The starting design was a nanobody that sat with all three CDR loops against a patch of helices and loops on its target, an NAD-dependent DNA ligase adenylation domain-containing protein from Thermoactinomyces. Both chains are numbered sequentially, not by an antibody scheme.

Target sequence, possibly a single domain: MTKYKLTPLERIEALRRNILIHSCLYYVLDSPIWDDATYDAKARELAELQRKYPEEAKRGVYAEEFADFSESVTGFNLPIRGEWVVNKALYLRRLHDEKIKGGRADET

Starting nanobody: QVQLQESGGGLVQAGGSLRLSCTYSGQTSGIIYVGWFRQAPGKERETVATIEKLGGGTQYADAVKGRFTISRDNAKDTVYLEMNSLKPEDTAVYYCASLRALPSGGTEENWGQGTQVTVSS

Predicted starting complex, target first:
């Protein structure tokens, strides 16, 4: 019995969003959460999915911005300064900083 | 700022090989790419190869395609240039340089001091 799986388009869209958010954390906020190897793996996965599913790659959020995306395309030139991307990046940074500091229960 | 230090230059016979290393340090978050550039006497400095810190995308000058390979080891903050099938025309000072994104939205360019590569006939 097969569990629910993301469609190819849903996987592509999730990776597009995550690449934008983590590129913003790295290039704009100087506060990376993903290490370089994780970023590379996600960028490669997105590039492979877009090549494997070319019709899906033409659709969904940020389709135009990722139209020529490959593992050789820099995240710096993607739309990493948009309001939604920045707000998500700031939220993740706050959560990550709280985790590193031992959480809210350690308030001395 | 990013500080860069090249090593591995020297004298080599035509047809030989050499490996350059560039170790960078300092404010290394936000680096977009690290690259190798060269300048022969009386010539303009030219791009040899670049590699993106994230994603690992590479670019090469036409004159070195198929002979030179740029690679990175981000755990060691190091970029390499493997130079094979060297020609006298490859004789130059080789510089390592980085381009880093600034939080302000601009970029910062930093250069090493260079290492001499001499290819004899």
């Amino acid at each position: 019995m097969t569990k629910y799986k993301l469609t190819p388009l849903e996987r592509i869209e999730a990776l597009r969003r995550n690449i934008l958010i983590h590129s913003c954390l790295y290039y704009v906020l100087d506060s990376p959460i993903w290490d370089d190897a994780t970023y590379d793996a996600k960028a490669r996965e997105l590039a492979e999915l877009q090549r494997k599913y070319p019709e899906e790659a033409k659709r969904g959020v940020y389709a135009e911005e990722f139209a020529d995306f490959s593992e050789s395309v820099t995240g710096f030139n993607l739309p990493i300064r948009g309001e939604w991307v920045v707000n998500k990046a700031l939220y993740l940074r706050r959560l990550h900083d709280e985790k590193i500091k031992g959480g809210r229960a350690d308030e001395t | 700022q990013v500080q860069l230090q090249e090593s591995g230059g020297g004298l080599v016979q035509a047809g030989g090989s050499l490996r350059l290393s560039c170790t960078y340090s300092g404010q290394t978050s936000g680096i977009i790419y690290v690259g190798w550039f060269r300048q022969a006497p009386g010539k303009e400095r030219e791009t040899v190869a670049t590699i993106e810190k994230l994603g690992g995308g590479t670019q090469y000058a036409d004159a070195v395609k198929g002979r030179f390979t740029i690679s990175r080891d981000n755990a060691k903050d190091t970029v390499y240039l493997e130079m094979n099938s060297l020609k006298p025309e490859d004789t130059a000072v080789y510089y390592c340089a980085s381009l880093r994104a600034l939080p302000s939205g601009g970029t910062e360019e930093n250069w090493g001091q260079g290492t001499q590569v001499t290819v004899s006939s």

All structures and binding effects described here were computed rather than measured.

The binder's I32, L54 and A101 packed against an aromatic surface formed by the target's Y26, Y27, Y39 and F76. Polar contacts surrounded it. The binder's K53 and framework N74 engaged target D36, its framework R72 and the backbone of G55 engaged target D40, and its S29 hydrogen-bonded to target D30. Every edit below is to the binder and was made on the best design so far.

The first step combined L54M in CDR2 with P103L in CDR3 and gave a large predicted loss. L54 had packed against target Y26, Y27, D36 and Y39, while P103 only grazed target V28, D30 and R81. The variant could not be placed with confidence, so its contacts are unknown. Flexible methionine may fill the site less well than leucine, but either edit could be responsible.

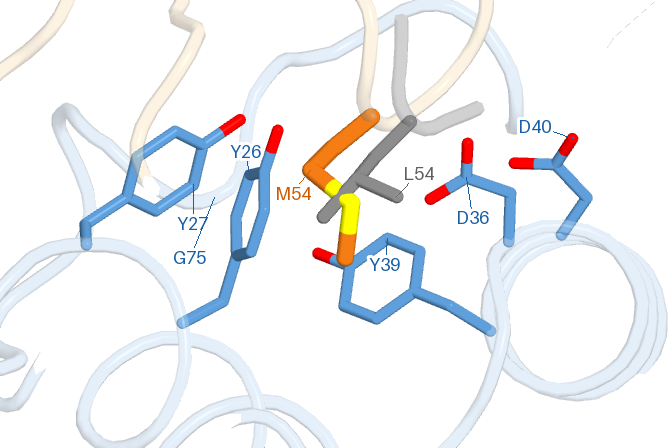
L54M near target Y26, Y27, D36 and Y39, with the old side chain gray, the new one orange and target residues blue. Throughout, dashed lines are the polar contacts of just the one model drawn; some don't hold up in repeat predictions, and the text doesn't count them.

S29R, in CDR1, produced a predicted loss. Serine's hydrogen bond to target D30 gave way to a salt bridge, and the arginine packed against target D30 and P32. These contacts look favorable and do not explain the result, although pinning down a long, charged side chain can cost more than an exposed salt bridge returns.

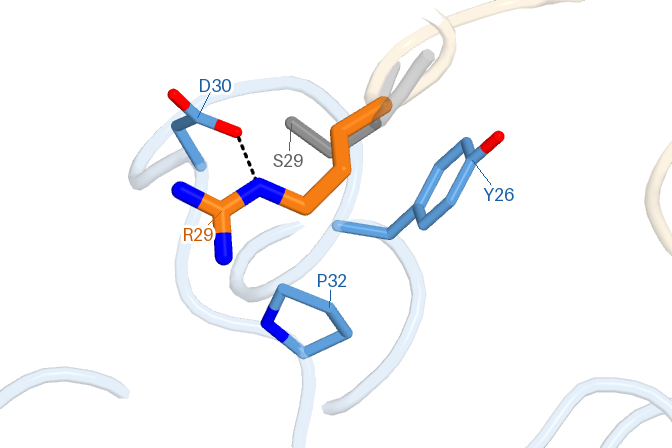
S29R beside target Y26, D30 and P32.

Pairing K53R in CDR2 with P103G led to a large predicted loss. K53 had formed a salt bridge with target D36, and P103 had lain at the fringe of the interface. Arginine kept the charge and glycine freed the backbone, but no reliable pose emerged to show which change mattered.

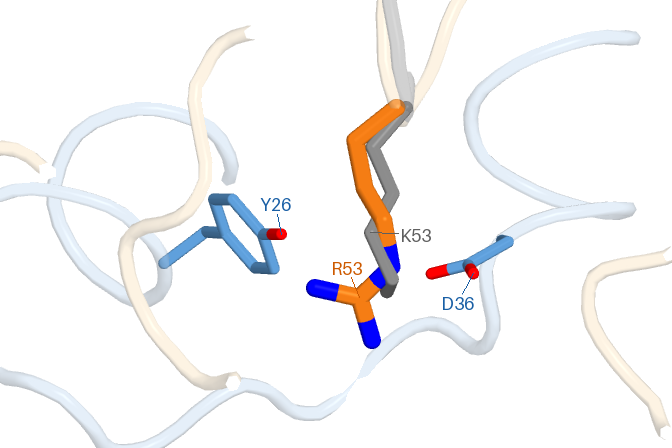
K53R overlaid on the earlier design's pose, with target Y26 and D36.

A large predicted loss followed L54Y with A101S in CDR3, and the pose became uncertain. Both original residues had packed on target Y27, with A101 also touching target F76. Tyrosine adds bulk and serine adds polarity, and either could disturb a close fit against aromatic rings.

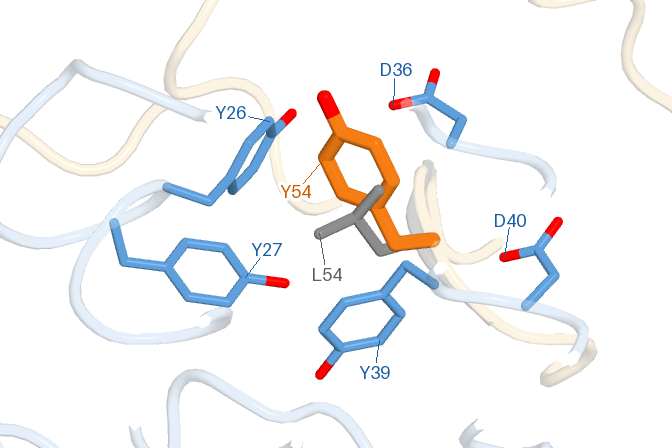
L54Y overlaid on the earlier design's pose, among target Y26, Y27, D36 and Y39.

G30F, in CDR1, also brought a large predicted loss, with no dependable pose. The glycine had only brushed target Y26 and Y27. Light contact need not mean spare room: the loop may pass too close for a ring, or need a backbone shape that glycine adopts most easily.

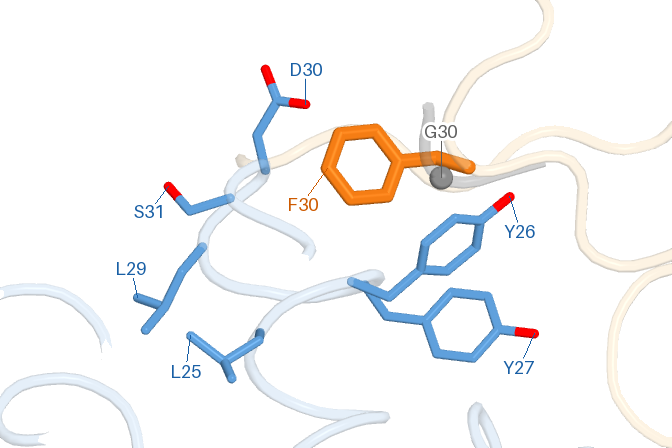
G30F near target Y26, Y27 and D30.

For I32W in CDR1, the predicted loss was large. Isoleucine had rested against target Y27 and F76, whereas the tryptophan variant found no convincing placement. Both side chains are hydrophobic, so size or shape was the likely problem.

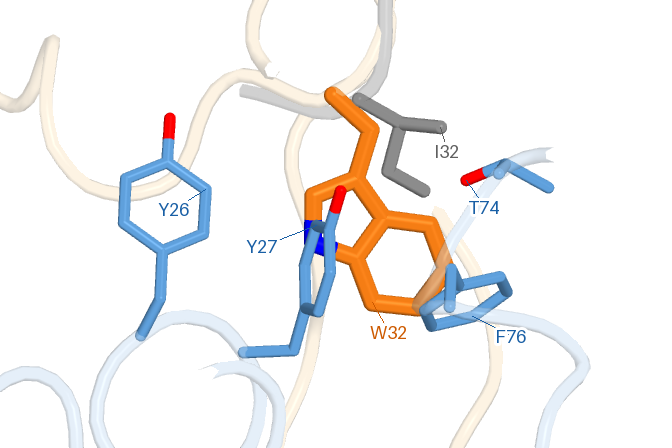
I32W overlaid on the earlier design's pose, near target Y27 and F76.

K53R on its own gave a large predicted loss. Lysine's salt bridge to target D36 had no confidently modelled replacement, suggesting that arginine's broad, flat tip fits poorly where a compact amino group sat. This edit was therefore enough to account for the earlier result with P103G.

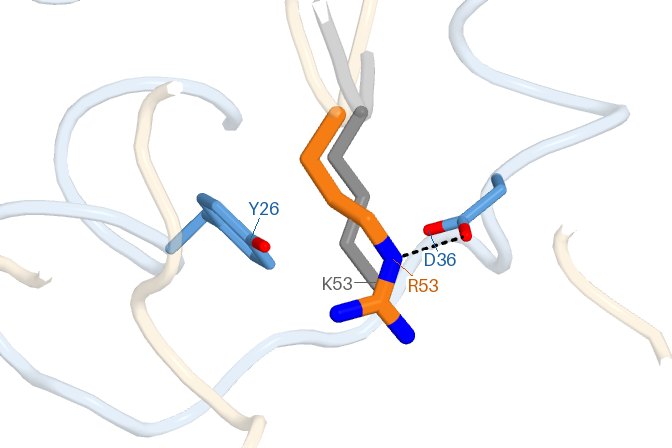
K53R beside target Y26 and D36.

The next step joined S29A with P103G and yielded a large predicted gain. Alanine gave up the hydrogen bond to target D30 and packed against target D30 and P32. The backbone of G103 hydrogen-bonded to target R81, as did that of the binder's L102. Target Y26 gained hydrogen bonds from the binder's K53 and, backbone to backbone, from its G30. A small side chain and a freer CDR3 may have let the loops settle closer, though neither edit was tested alone. Both were carried forward.

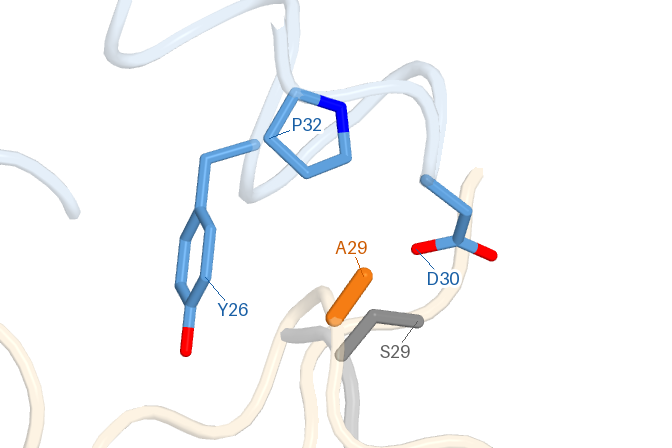
S29A beside target Y26, D30 and P32.

K53H with G55S, both in CDR2, caused a large predicted loss and left the pose in doubt. K53 had been bonding to target Y26 and D36, and the G55 backbone to target D40. Histidine is shorter than lysine and mostly neutral, while serine could strain a glycine turn. Their effects cannot be separated.

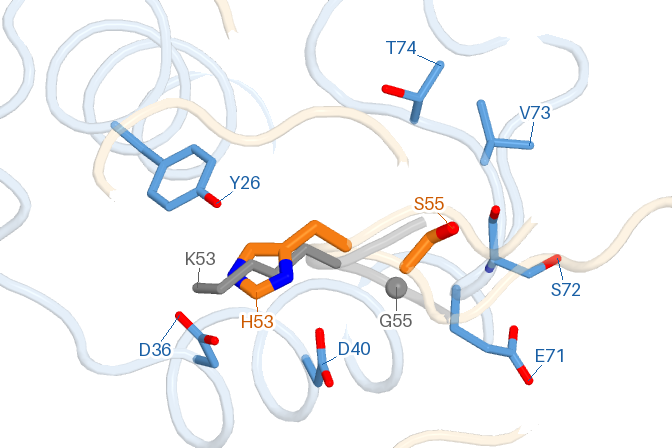
K53H and G55S overlaid on the earlier design's pose, near target Y26, D36 and D40.

T107Y, in CDR3, came out as a large predicted loss. Threonine had scarcely reached target F76, and tyrosine packed against it. Two rings meeting would ordinarily be welcome, so the contacts leave this result unexplained.

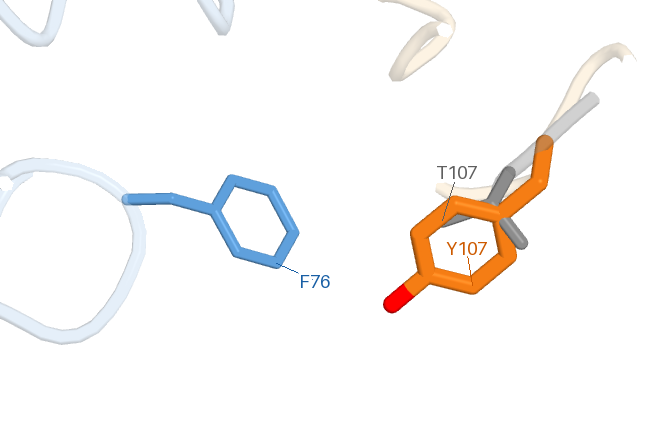
T107Y beside target F76.

With E52W in CDR2 came a predicted gain. Glutamate had packed on target T74 and hydrogen-bonded to its backbone. Tryptophan kept only the packing, but the binder's G57 gained a backbone-to-backbone hydrogen bond with target S72. A broad ring may cover this loop better, and shedding a negative charge may help on an acidic face. W52 joined A29 and G103 in the best design so far.

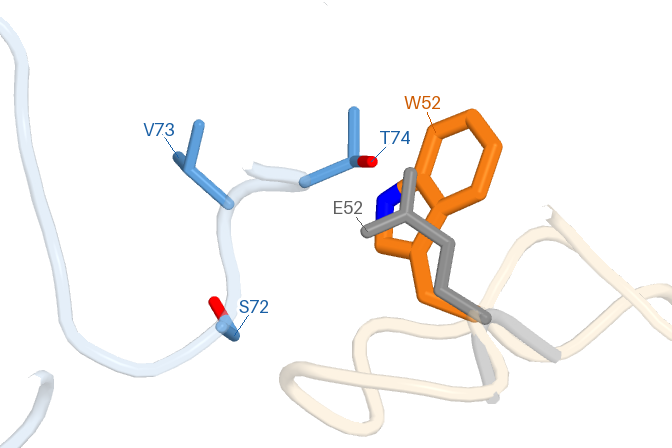
E52W against target S72, V73 and T74.

T28Q, in CDR1, left predicted binding essentially unchanged. Both residues hydrogen-bonded to target Y26 through the backbone, which probably made the side chain unimportant. The binder's L54 lost its packing on target Y27 without evident cost. The edit was not kept.

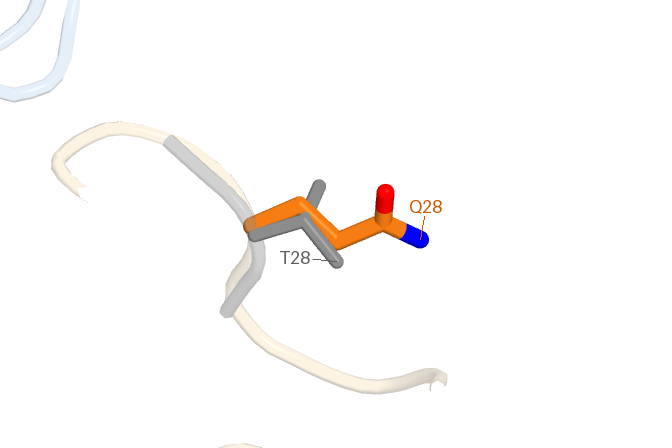
T28Q, with no target residue near enough to be drawn.

Combining I31W in CDR1 with L102F in CDR3 resulted in a large predicted loss. The original residues had made backbone hydrogen bonds, I31 to target Y26 and L102 to target R81. Larger side chains can shift a loop and break such bonds, but with no trustworthy pose that remains a guess.

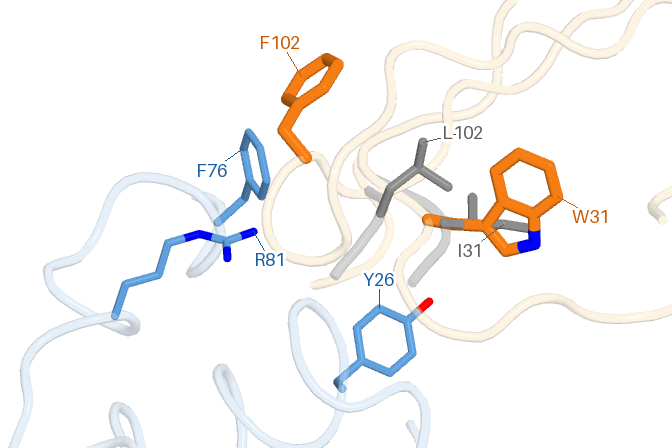
I31W and L102F overlaid on the earlier design's pose, near target Y26, F76 and R81.

I32W and L54Y together gave a large predicted loss and an unresolved pose. They put bulky rings in place of two aliphatic side chains that had both packed on target Y27. I32W alone had done similar harm to the starting design, so this step says little about L54Y.

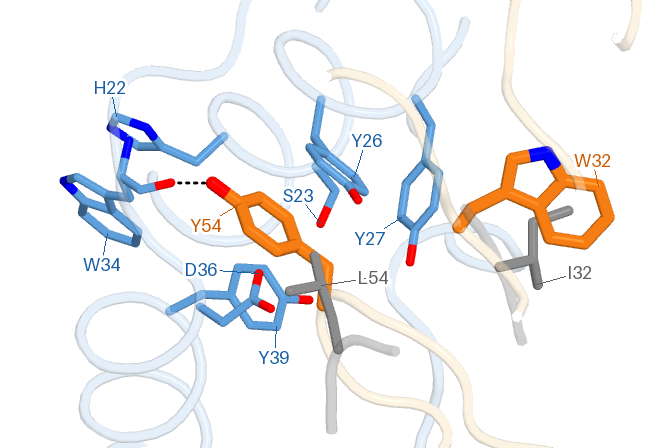
I32W and L54Y near target Y26, Y27, D36 and Y39.

The predicted loss from I32R was large as well. Isoleucine's packing against target Y27 and F76 gave way to an uncertain placement. Taken with the tryptophan result, this suggests a site that suits a compact, nonpolar side chain.

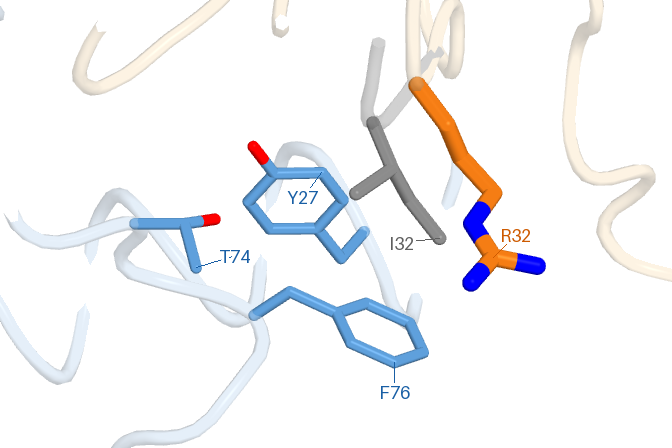
I32R near target Y27, T74 and F76.

A29L with G57T in CDR2 registered a large predicted loss. Leucine still packed on target D30 and P32, but T57 made no lasting contact where glycine had bonded to the backbone of target S72. The hydrogen bonds from the binder's G30 and K53 to target Y26 also disappeared. Leucine may have lifted CDR1, or threonine may have reshaped CDR2.

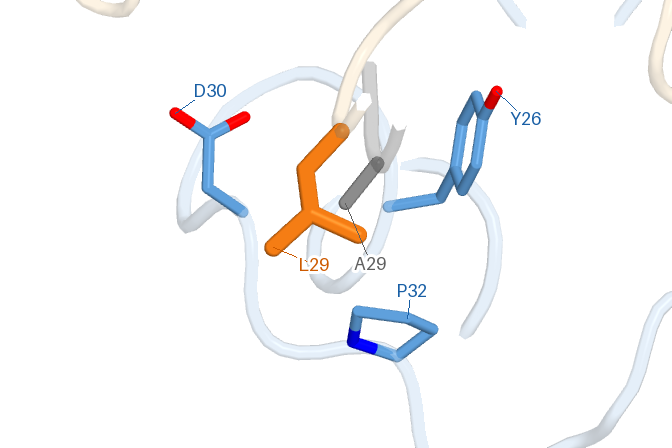
A29L beside target Y26, D30 and P32.

L54I with G105L in CDR3 showed a large predicted loss, without a credible pose. L54 had packed on target Y26, Y27, D36 and Y39, while G105 had lightly touched target R81. Isoleucine branches nearer the backbone than leucine, and replacing glycine restricts a loop, so either could have spoiled the fit.

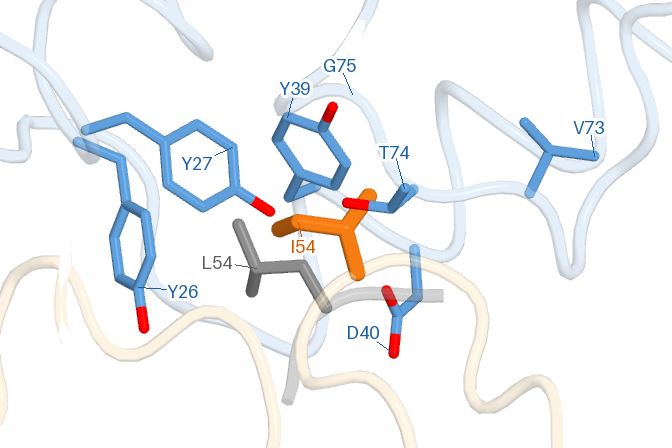
L54I overlaid on the earlier design's pose, near target Y26, Y27 and Y39.

The best design overall carried S29A, E52W and P103G, a large predicted gain over the start. Its interface was confidently modelled and also included a salt bridge from the binder's R100 to target D30.

Final nanobody: QVQLQESGGGLVQAGGSLRLSCTYSGQTAGIIYVGWFRQAPGKERETVATIWKLGGGTQYADAVKGRFTISRDNAKDTVYLEMNSLKPEDTAVYYCASLRALGSGGTEENWGQGTQVTVSS

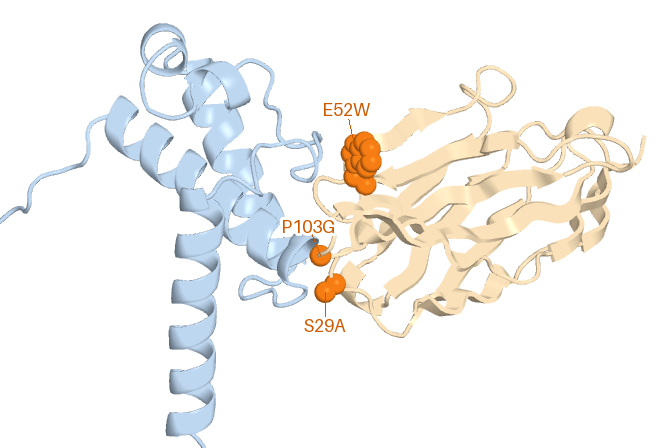
The final complex, with the target pale blue, the binder pale orange and side chains differing from the start as orange spheres.

The predictions favor modest nonpolar side chains against this target's aromatic surface: the binder's I32 and A101 on target Y27 and F76, and its L54 on target Y26, Y27 and Y39. Position 54 was only ever changed alongside other edits, so the case for leucine is indirect. The target's acidic residues are met by the binder's K53 and N74 at D36, R72 at D40 and R100 at D30, with lysine preferred over arginine at 53. The one enlargement that brought a predicted gain was tryptophan at binder position 52, over target T74.

Much of the remaining interface runs through the binder's backbone, with T28, G30 and I31 bonding to target Y26, G55 to target D40, G57 to target S72, and L102 and G103 to target R81. The predictions favor keeping these glycines and a small residue at binder position 29. They argue against bulk at binder positions 30, 32 and 107, and against assuming that an extra salt bridge or ring contact will strengthen binding.